Mutating a Minibinder Against a DPANN Phosphatase

The target was a phosphatase from the DPANN group, or possibly one domain of it: MITGLQNILDTELEKMIEYIKGDLFDAETDALAHGCNTIGKMNAGIAKEFKKRFPEMYEDYKARCRKGLFLPGKGYIFKNYKKPHIINLGTQCDEGASIYYVEKSLGWLYDSYKEIGLKDVAIPKIASGLGGLEWPDVEKVLKDYFYNSDLLIQVREKD

The starting design was a minibinder of 92 residues: MREEMEEFIKFLKENVSDVIVGEVVTNDDGNLFLLVAYPLPGATEPGVSMALMVPADASDEEAKKLFVKFIKALAEDRQSRLIQAYAEEVEG

The predicted pose of the binder on its target:
């Protein structure tokens, strides 16, 4: 009885991860987040679109990387004048994406979203595909942090 | 334009505590970017970035308007974080 009520409540009330088919950049969330290397390049995959759309963010990102201020496992937010803001997650090192750095960088977001004042964030399937990790492994980390958080995560995938 | 940007940087350093004024960079189109960073409450690492872009063809008067817009945005962000910090303390 108690277990059944708990499962019903968890299903209806505390599901803070939603999956949306659609372009990440159509999201009307407080921020967009994505996985980054820390060498200052956004030349492949969805990173090219971030560079194209947010040149101020890209210049700041390059400077942080050059100065050693953005390292694998870290995260930070670039504040635009208007939403969406851009969250850069250090999910990659020179050898590619790492589940360890995915966990650490998402941990930073989990520790920080209330202080930033975020209610929702849209993300792609971070670190999978070109990043080389399996989405179920990344998804488990995402769920471990955010399923019951106060931050709504929109996972967006284009077809 | 350099003199105006240098005066603005001096103003930021003298009047806005805990802001790290980064470098001024120029992109391939000749646009100037002033990069700033600051920590979230309770953190030492600069977890927040903002940037000011001044177009290559901006007059001094246009640049000053952009400086005013930037300082307003920075002030609004700082005020908003103070309000959020108190709200978080009340909620536990």
């Amino acid at each position: 009885m108690i277990t059944g009520l708990q499962n019903i409540l968890d299903t209806e009330l505390e599901k803070m991860i939603e999956y949306i088919k659609g372009d990440l950049f159509d999201a009307e969330t407080d921020a967009l987040a994505h996985g980054c290397n820390t060498i200052g390049k956004m030349n492949a995959g969805i990173a090219k679109e971030f560079k194209k759309r947010f040149p101020e963010m890209y210049e700041d990102y390059k400077a942080r990387c050059r100065k050693g201020l953005f390292l694998p496992g870290k995260g930070y937010i670039f504040k635009n004048y208007k939403k969406p803001h851009i969250i850069n997650l250090g999910t990659q090192c020179d050898e590619g994406a790492s589940i360890y750095y995915v966990e650490k960088s998402l941990g930073w977001l989990y520790d920080s979203y209330k202080e930033i004042g975020l209610k929702d964030v849209a993300i792609p399937k971070i670190a999978s595909g070109l990043g080389g990790l399996e989405w179920p492994d990344v998804e488990k980390v995402l769920k471990d942090y955010f399923y019951n958080s106060d931050l709504l995560i929109q996972v967006r995938e284009k077809d | 334009m350099r003199e105006e940007m240098e005066e603005f940087i001096k103003f930021l350093k003298e009047n806005v505590s805990d802001v790290i004024v980064g470098e001024v960079v120029t992109n391939d189109d000749g646009n100037l970017f002033l990069l700033v960073a600051y920590p979230l409450p309770g953190a030492t690492e600069p977890g927040v970035s903002m940037a000011l872009m001044v177009p290559a063809d901006a007059s001094d008067e246009e640049a000053k308007k952009l400086f005013v817009k930037f300082i307003k945005a920075l002030a609004e962000d700082r005020q908003s974080r103070l309000i959020q910090a108190y709200a978080e303390e009340v909620e536990g």

The site centred on a target strand bearing Tyr76, Ile77, Phe78 and Lys79, with Tyr81 in the loop beyond. On one side lay a charged helix carrying Glu56, Glu59, Asp60 and Arg64, and on the other a helical patch around Glu115 and Ile116. The binder paired its third strand with the target strand through the backbones of Gly47 and Ser49. Its second strand lay against the charged helix, its second helix met Tyr81, and a loop reached Ile116.

All structures and binding effects described here were computed, and none was measured. Each mutant was made from the running best, initially the starting design, and compared with it.

The first mutant, S49Y/M53K, underperformed in silico. Ser49, in the binder's third strand, had hydrogen-bonded to the target's Asp60 and Arg64 while resting against Tyr76 and Phe78. Tyrosine kept the strand pairing and the bond to Arg64 but lost Asp60 and Phe78, and the backbones of binder residues 46 and 48 let go of Arg64. Farther along the strand, Lys53 touched the target's Glu56 as methionine had and added a backbone hydrogen bond to Tyr81. This pair alone could not show which mutation was responsible.

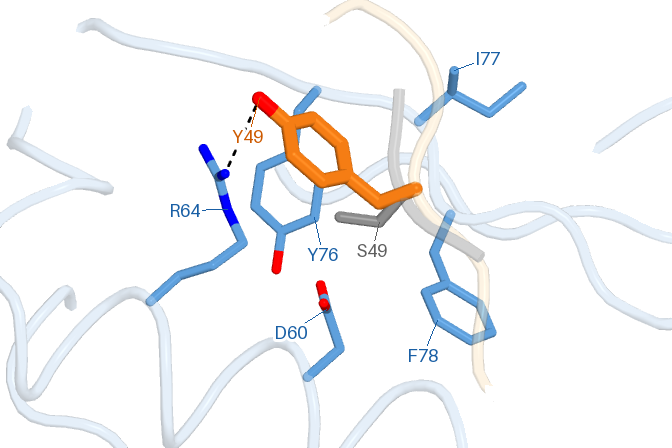
S49Y beside the target's Asp60, Arg64, Tyr76 and Phe78, with the old side chain gray, the new one orange and target residues blue. These views use one predicted model apiece and draw its polar contacts as dashes; the text counts only contacts that most of the models share.

V48S was predicted to be tolerated. Val48, also in the third strand, had leaned on the target's Ile77 and Lys79. Serine gave up that packing but kept the backbone hydrogen bond to Arg64, while the binder's Arg81 came near the like-charged Lys79. The valine's nonpolar contacts apparently contributed little, but with no gain the running best stood.

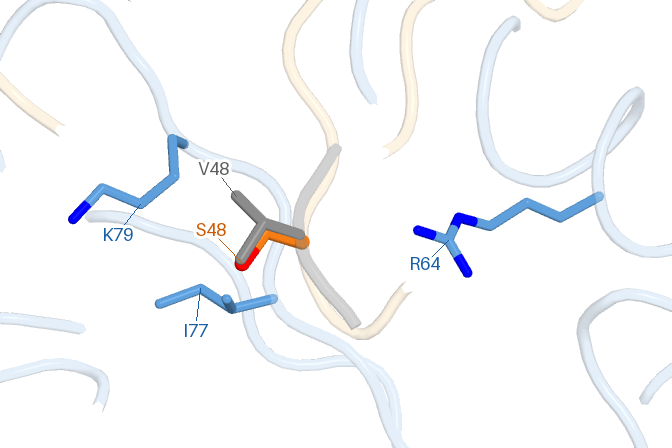
V48S with the target's Arg64, Ile77 and Lys79.

With L40D, the design was less likely to bind, by the model. The binder's loop residue Leu40 had made a hydrophobic contact with the target's Ile116. Aspartate lost it and placed a negative charge near the target's Glu115. Lost packing and repulsion probably both counted, and a new contact between the binder's Met50 and the target's Lys79 did not compensate.

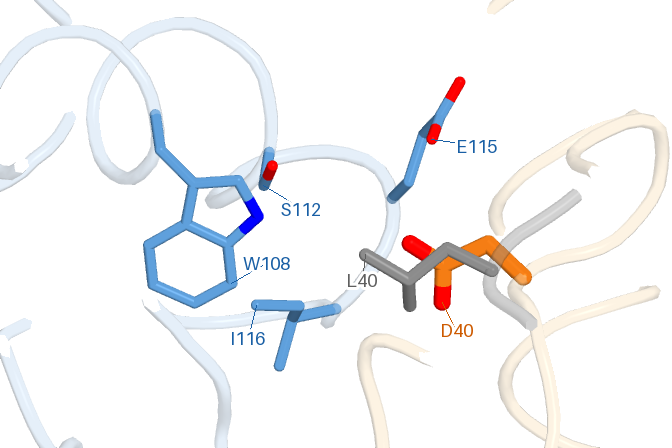
L40D near the target's Glu115 and Ile116.

L40Y, at the same position, came out about level in the prediction. Tyrosine preserved the contact with Ile116, extended it to Glu115 and hydrogen-bonded to the target's Ser112. Other interactions disappeared, including the salt bridge from the binder's Glu45 to the target's Lys74. The patch evidently had room for an uncharged ring, though local gains may have been cancelled by losses elsewhere. Leucine was retained.

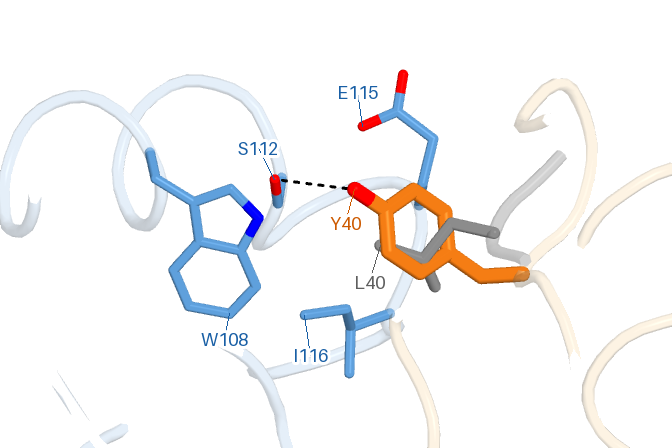
L40Y among the target's Ser112, Glu115 and Ile116.

S49Y on its own was predicted to bind more weakly. This time the ring lay against the target's Asp60, Arg64, Tyr76 and Phe78, but the hydrogen bond to Asp60 was again missing. The binder also lost the Glu45 salt bridge and the bond from the Pro46 backbone to Arg64. Tyrosine was thus enough to cause a setback without M53K, perhaps because its long side chain could not put a hydroxyl where serine had.

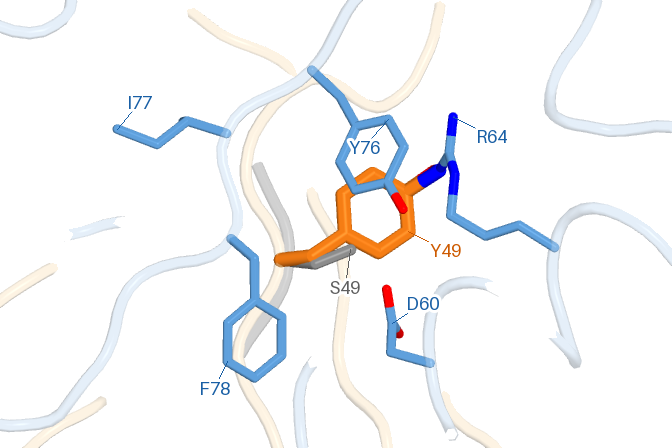
S49Y with the target's Asp60, Arg64, Tyr76 and Phe78.

The mutant P46L/S49D came out behind in the prediction. Asp49 formed a salt bridge with the target's Arg64, but it replaced the hydrogen bond to Asp60 with a close approach of like charges. In the preceding loop, Leu46 only grazed Arg64, to which the proline backbone had been bonded. The two effects were not separated, but every replacement of Ser49 had broken the bond to Asp60. A small, neutral hydroxyl seemed well suited to serving an acid and a base at once.

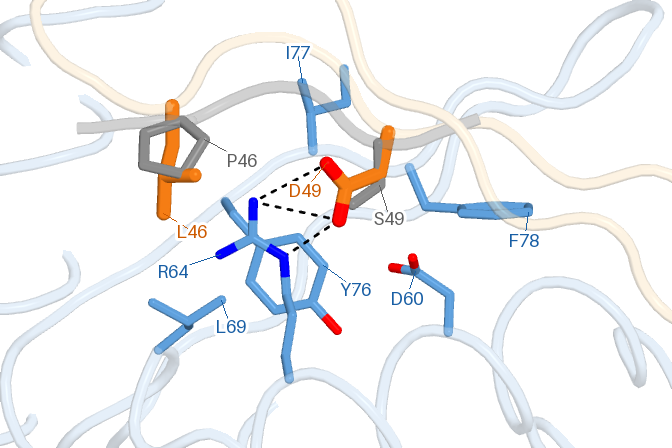
S49D and P46L near the target's Asp60, Arg64 and Tyr76.

A43E/I71M outperformed the running best in silico and took its place. Neither Ala43, in the binder's loop, nor Ile71, in its second helix, had held a steady contact with the target. Glu43 merely brushed the target's Trp108 and Ser112, Met71 made no lasting contact, and the Val48 backbone lost its bond to Arg64. The contacts did not explain the gain, and neither mutation could be credited alone. Both were carried forward.

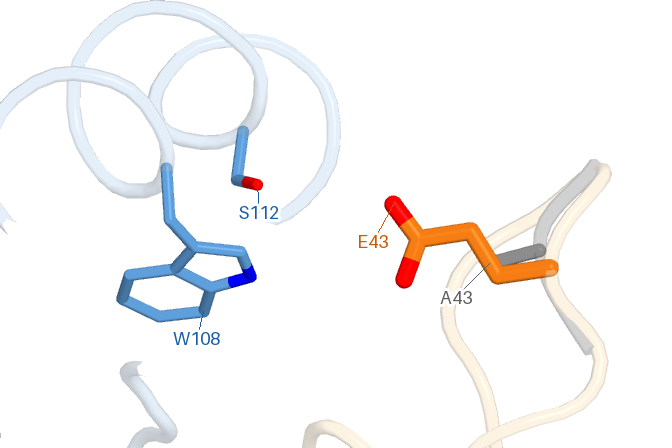
A43E with the target's Trp108 and Ser112.

L35F was predicted to be severely damaging. Leu35, in the binder's second strand, had rested against Asp60 on the target's charged helix. Phenylalanine spread onto Glu59 and Ala63 as well, while the binder's Met53 lost touch with the target's Glu56. The rigid ring may have fitted poorly between sheet and helix, so that touching more residues did not mean sitting better.

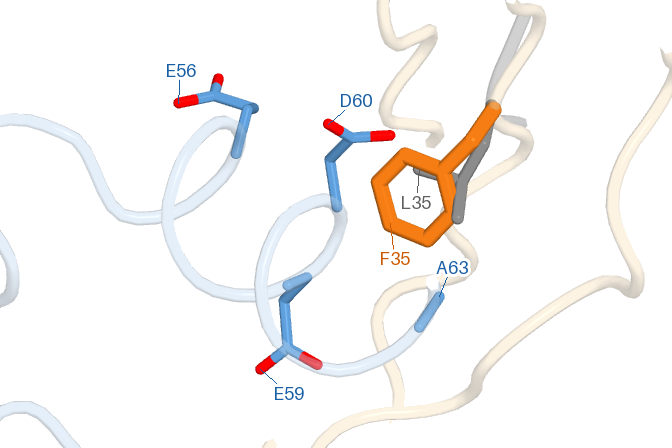
L35F against the target's Glu59, Asp60 and Ala63.

A51W, too, fell far behind in the prediction. Ala51, in the third strand, had set its methyl group against the target's Phe78. Tryptophan reached Glu56 and Tyr81 in addition and made a backbone hydrogen bond to the latter. However, the binder's Phe33, Met53 and Lys69 lost their respective contacts with Glu59, Glu56 and Tyr81. The indole probably crowded a space suited to a small residue and displaced its neighbours.

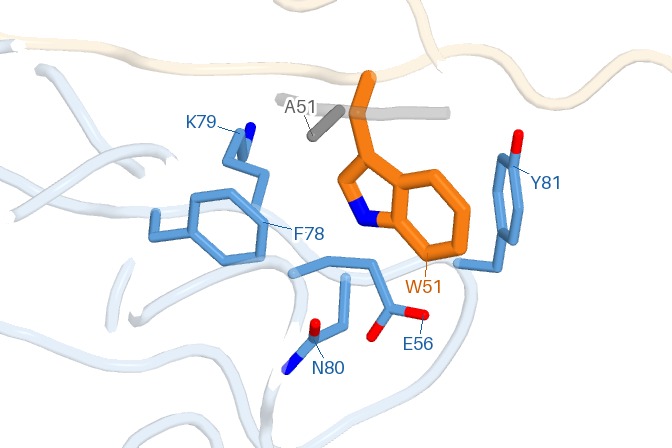
A51W beside the target's Glu56, Phe78 and Tyr81.

By the model, V48W was less likely to bind. Tryptophan touched the same target residues as valine, Ile77 and Lys79, so the contacts offered no clear explanation. Since serine had been tolerated here, excess bulk beside the paired strands was a plausible cause.

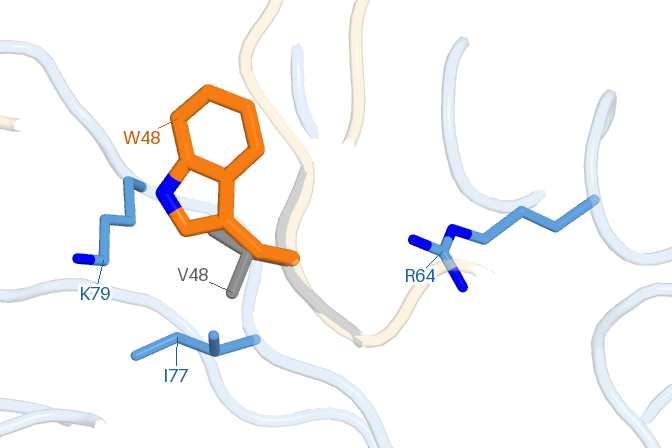
V48W with the target's Arg64, Ile77 and Lys79.

E43A/G47T made little difference in silico and was not kept. Restoring Ala43 removed the faint contacts with the target's Trp108 and Ser112. Thr47, at the entrance to the binder's third strand, kept glycine's backbone bond to Ile77 and added packing against Tyr76 and Trp108. Neither Glu43 nor Gly47 appeared indispensable, although opposing effects of the two mutations could have cancelled.

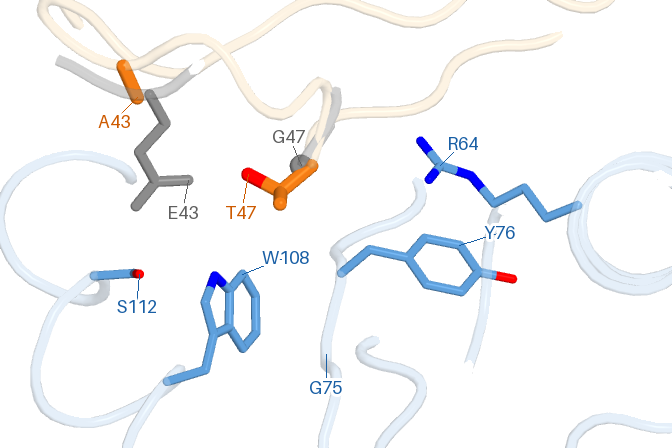
G47T and E43A near the target's Tyr76, Trp108 and Ser112.

L40R/K69N was predicted to bind much more weakly. Arg40 made a salt bridge with the target's Glu115 and a hydrogen bond to Ser112 but abandoned Ile116. In the binder's second helix, the short Asn69 lost the contact that lysine's long chain had made with the target's Tyr81. Either mutation could have done the harm. The result was consistent with a need for nonpolar contact at Ile116, which aspartate had also lost and tyrosine had kept.

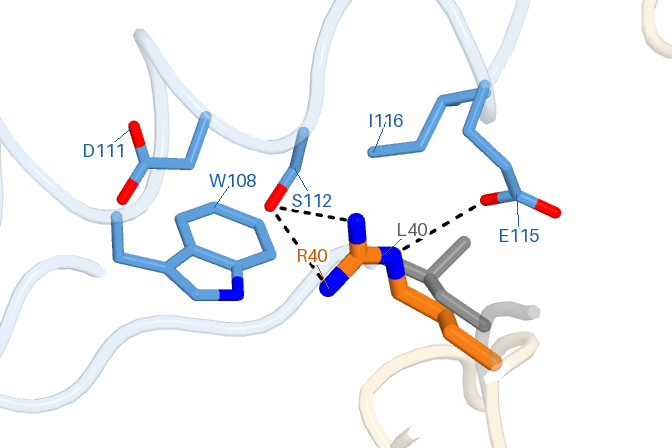
L40R with the target's Ser112, Glu115 and Ile116.

The prediction for F70Q was essentially unchanged. Glutamine lay against the target's Tyr81 as phenylalanine had, and the binder's Asp77, in the same helix, regained packing against the target's Lys79. An aromatic partner for Tyr81 therefore seemed unnecessary at this position. The running best kept its phenylalanine.

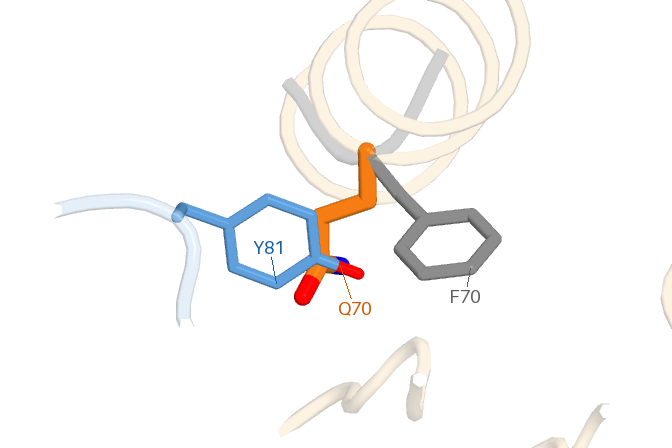
F70Q beside the target's Tyr81.

V54I came out ahead in the prediction and became the running best. Neither valine nor isoleucine at this third-strand position touched the target steadily. Elsewhere, the binder's Val21 gained contact with the target's Leu69, Met53 reached Pro55, and the Val48 backbone recovered its bond to Arg64. The extra methylene may have adjusted packing within the binder and so seated its sheet better, an indirect effect that could only be inferred.

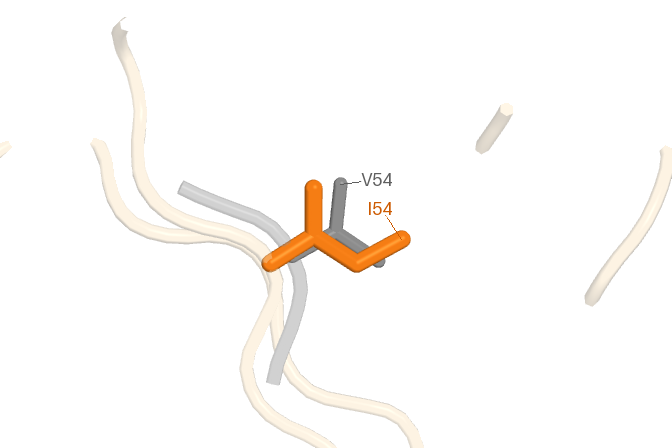
V54I, with no target residue close enough to be drawn.

P46I/M53K was predicted to be neutral and was not adopted. Ile46 kept the backbone hydrogen bond to the target's Arg64, an interaction that does not require a proline side chain. Lys53 stayed against the target's Glu56 but lost Pro55, and it formed no salt bridge despite the complementary charge.

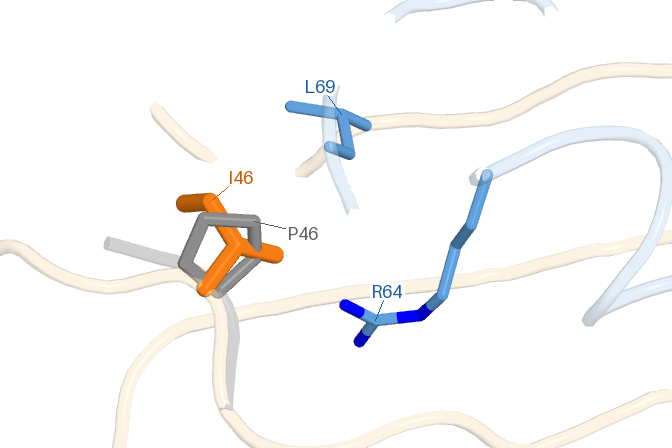
P46I near the target's Arg64 and Leu69.

The best design overall carried A43E/V54I/I71M and was far more likely to bind than the starting design, by the model, with a confidently predicted interface: MREEMEEFIKFLKENVSDVIVGEVVTNDDGNLFLLVAYPLPGETEPGVSMALMIPADASDEEAKKLFVKFMKALAEDRQSRLIQAYAEEVEG

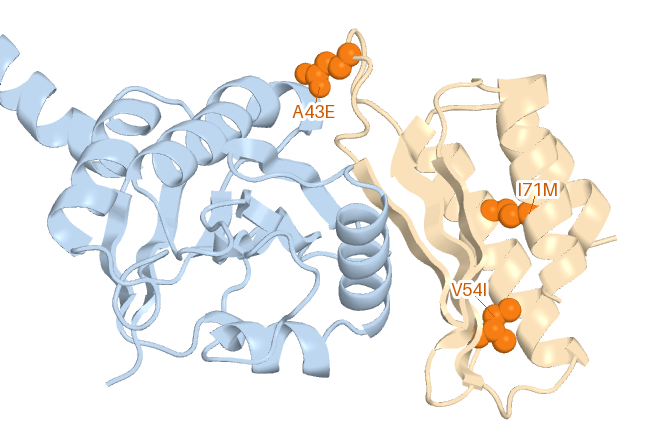
The final complex, with the target pale blue, the binder pale orange and the side chains that differ from the start shown as orange spheres.

For this target, the predictions favored a binder strand paired with Ile77 and Lys79 through the backbones of residues 47 and 49. They favored serine at binder position 49, bridging the target's Asp60 and Arg64, a small side chain at 51 against Phe78, and leucine over phenylalanine at 35. Position 40 did best with an uncharged residue, leucine or tyrosine, that could reach Ile116. Around this core, the final binder kept Lys69, Phe70 and Ala73 against the target's Tyr81, with salt bridges from Glu23 to Arg66 and Lys67, Glu45 to Lys74, and Asp77 to Lys79. Binder positions 46, 47, 53 and 70 appeared more permissive, though only 70 was tested alone.

The predictions disfavored large rings at binder positions 35, 48, 49 and 51, and acidic side chains beside the target's Glu115 or, less certainly, Asp60. The gains came from mutations with little or no direct target contact, so the approach the predictions favored was to preserve the close-fitting centre and vary the residues behind and around it.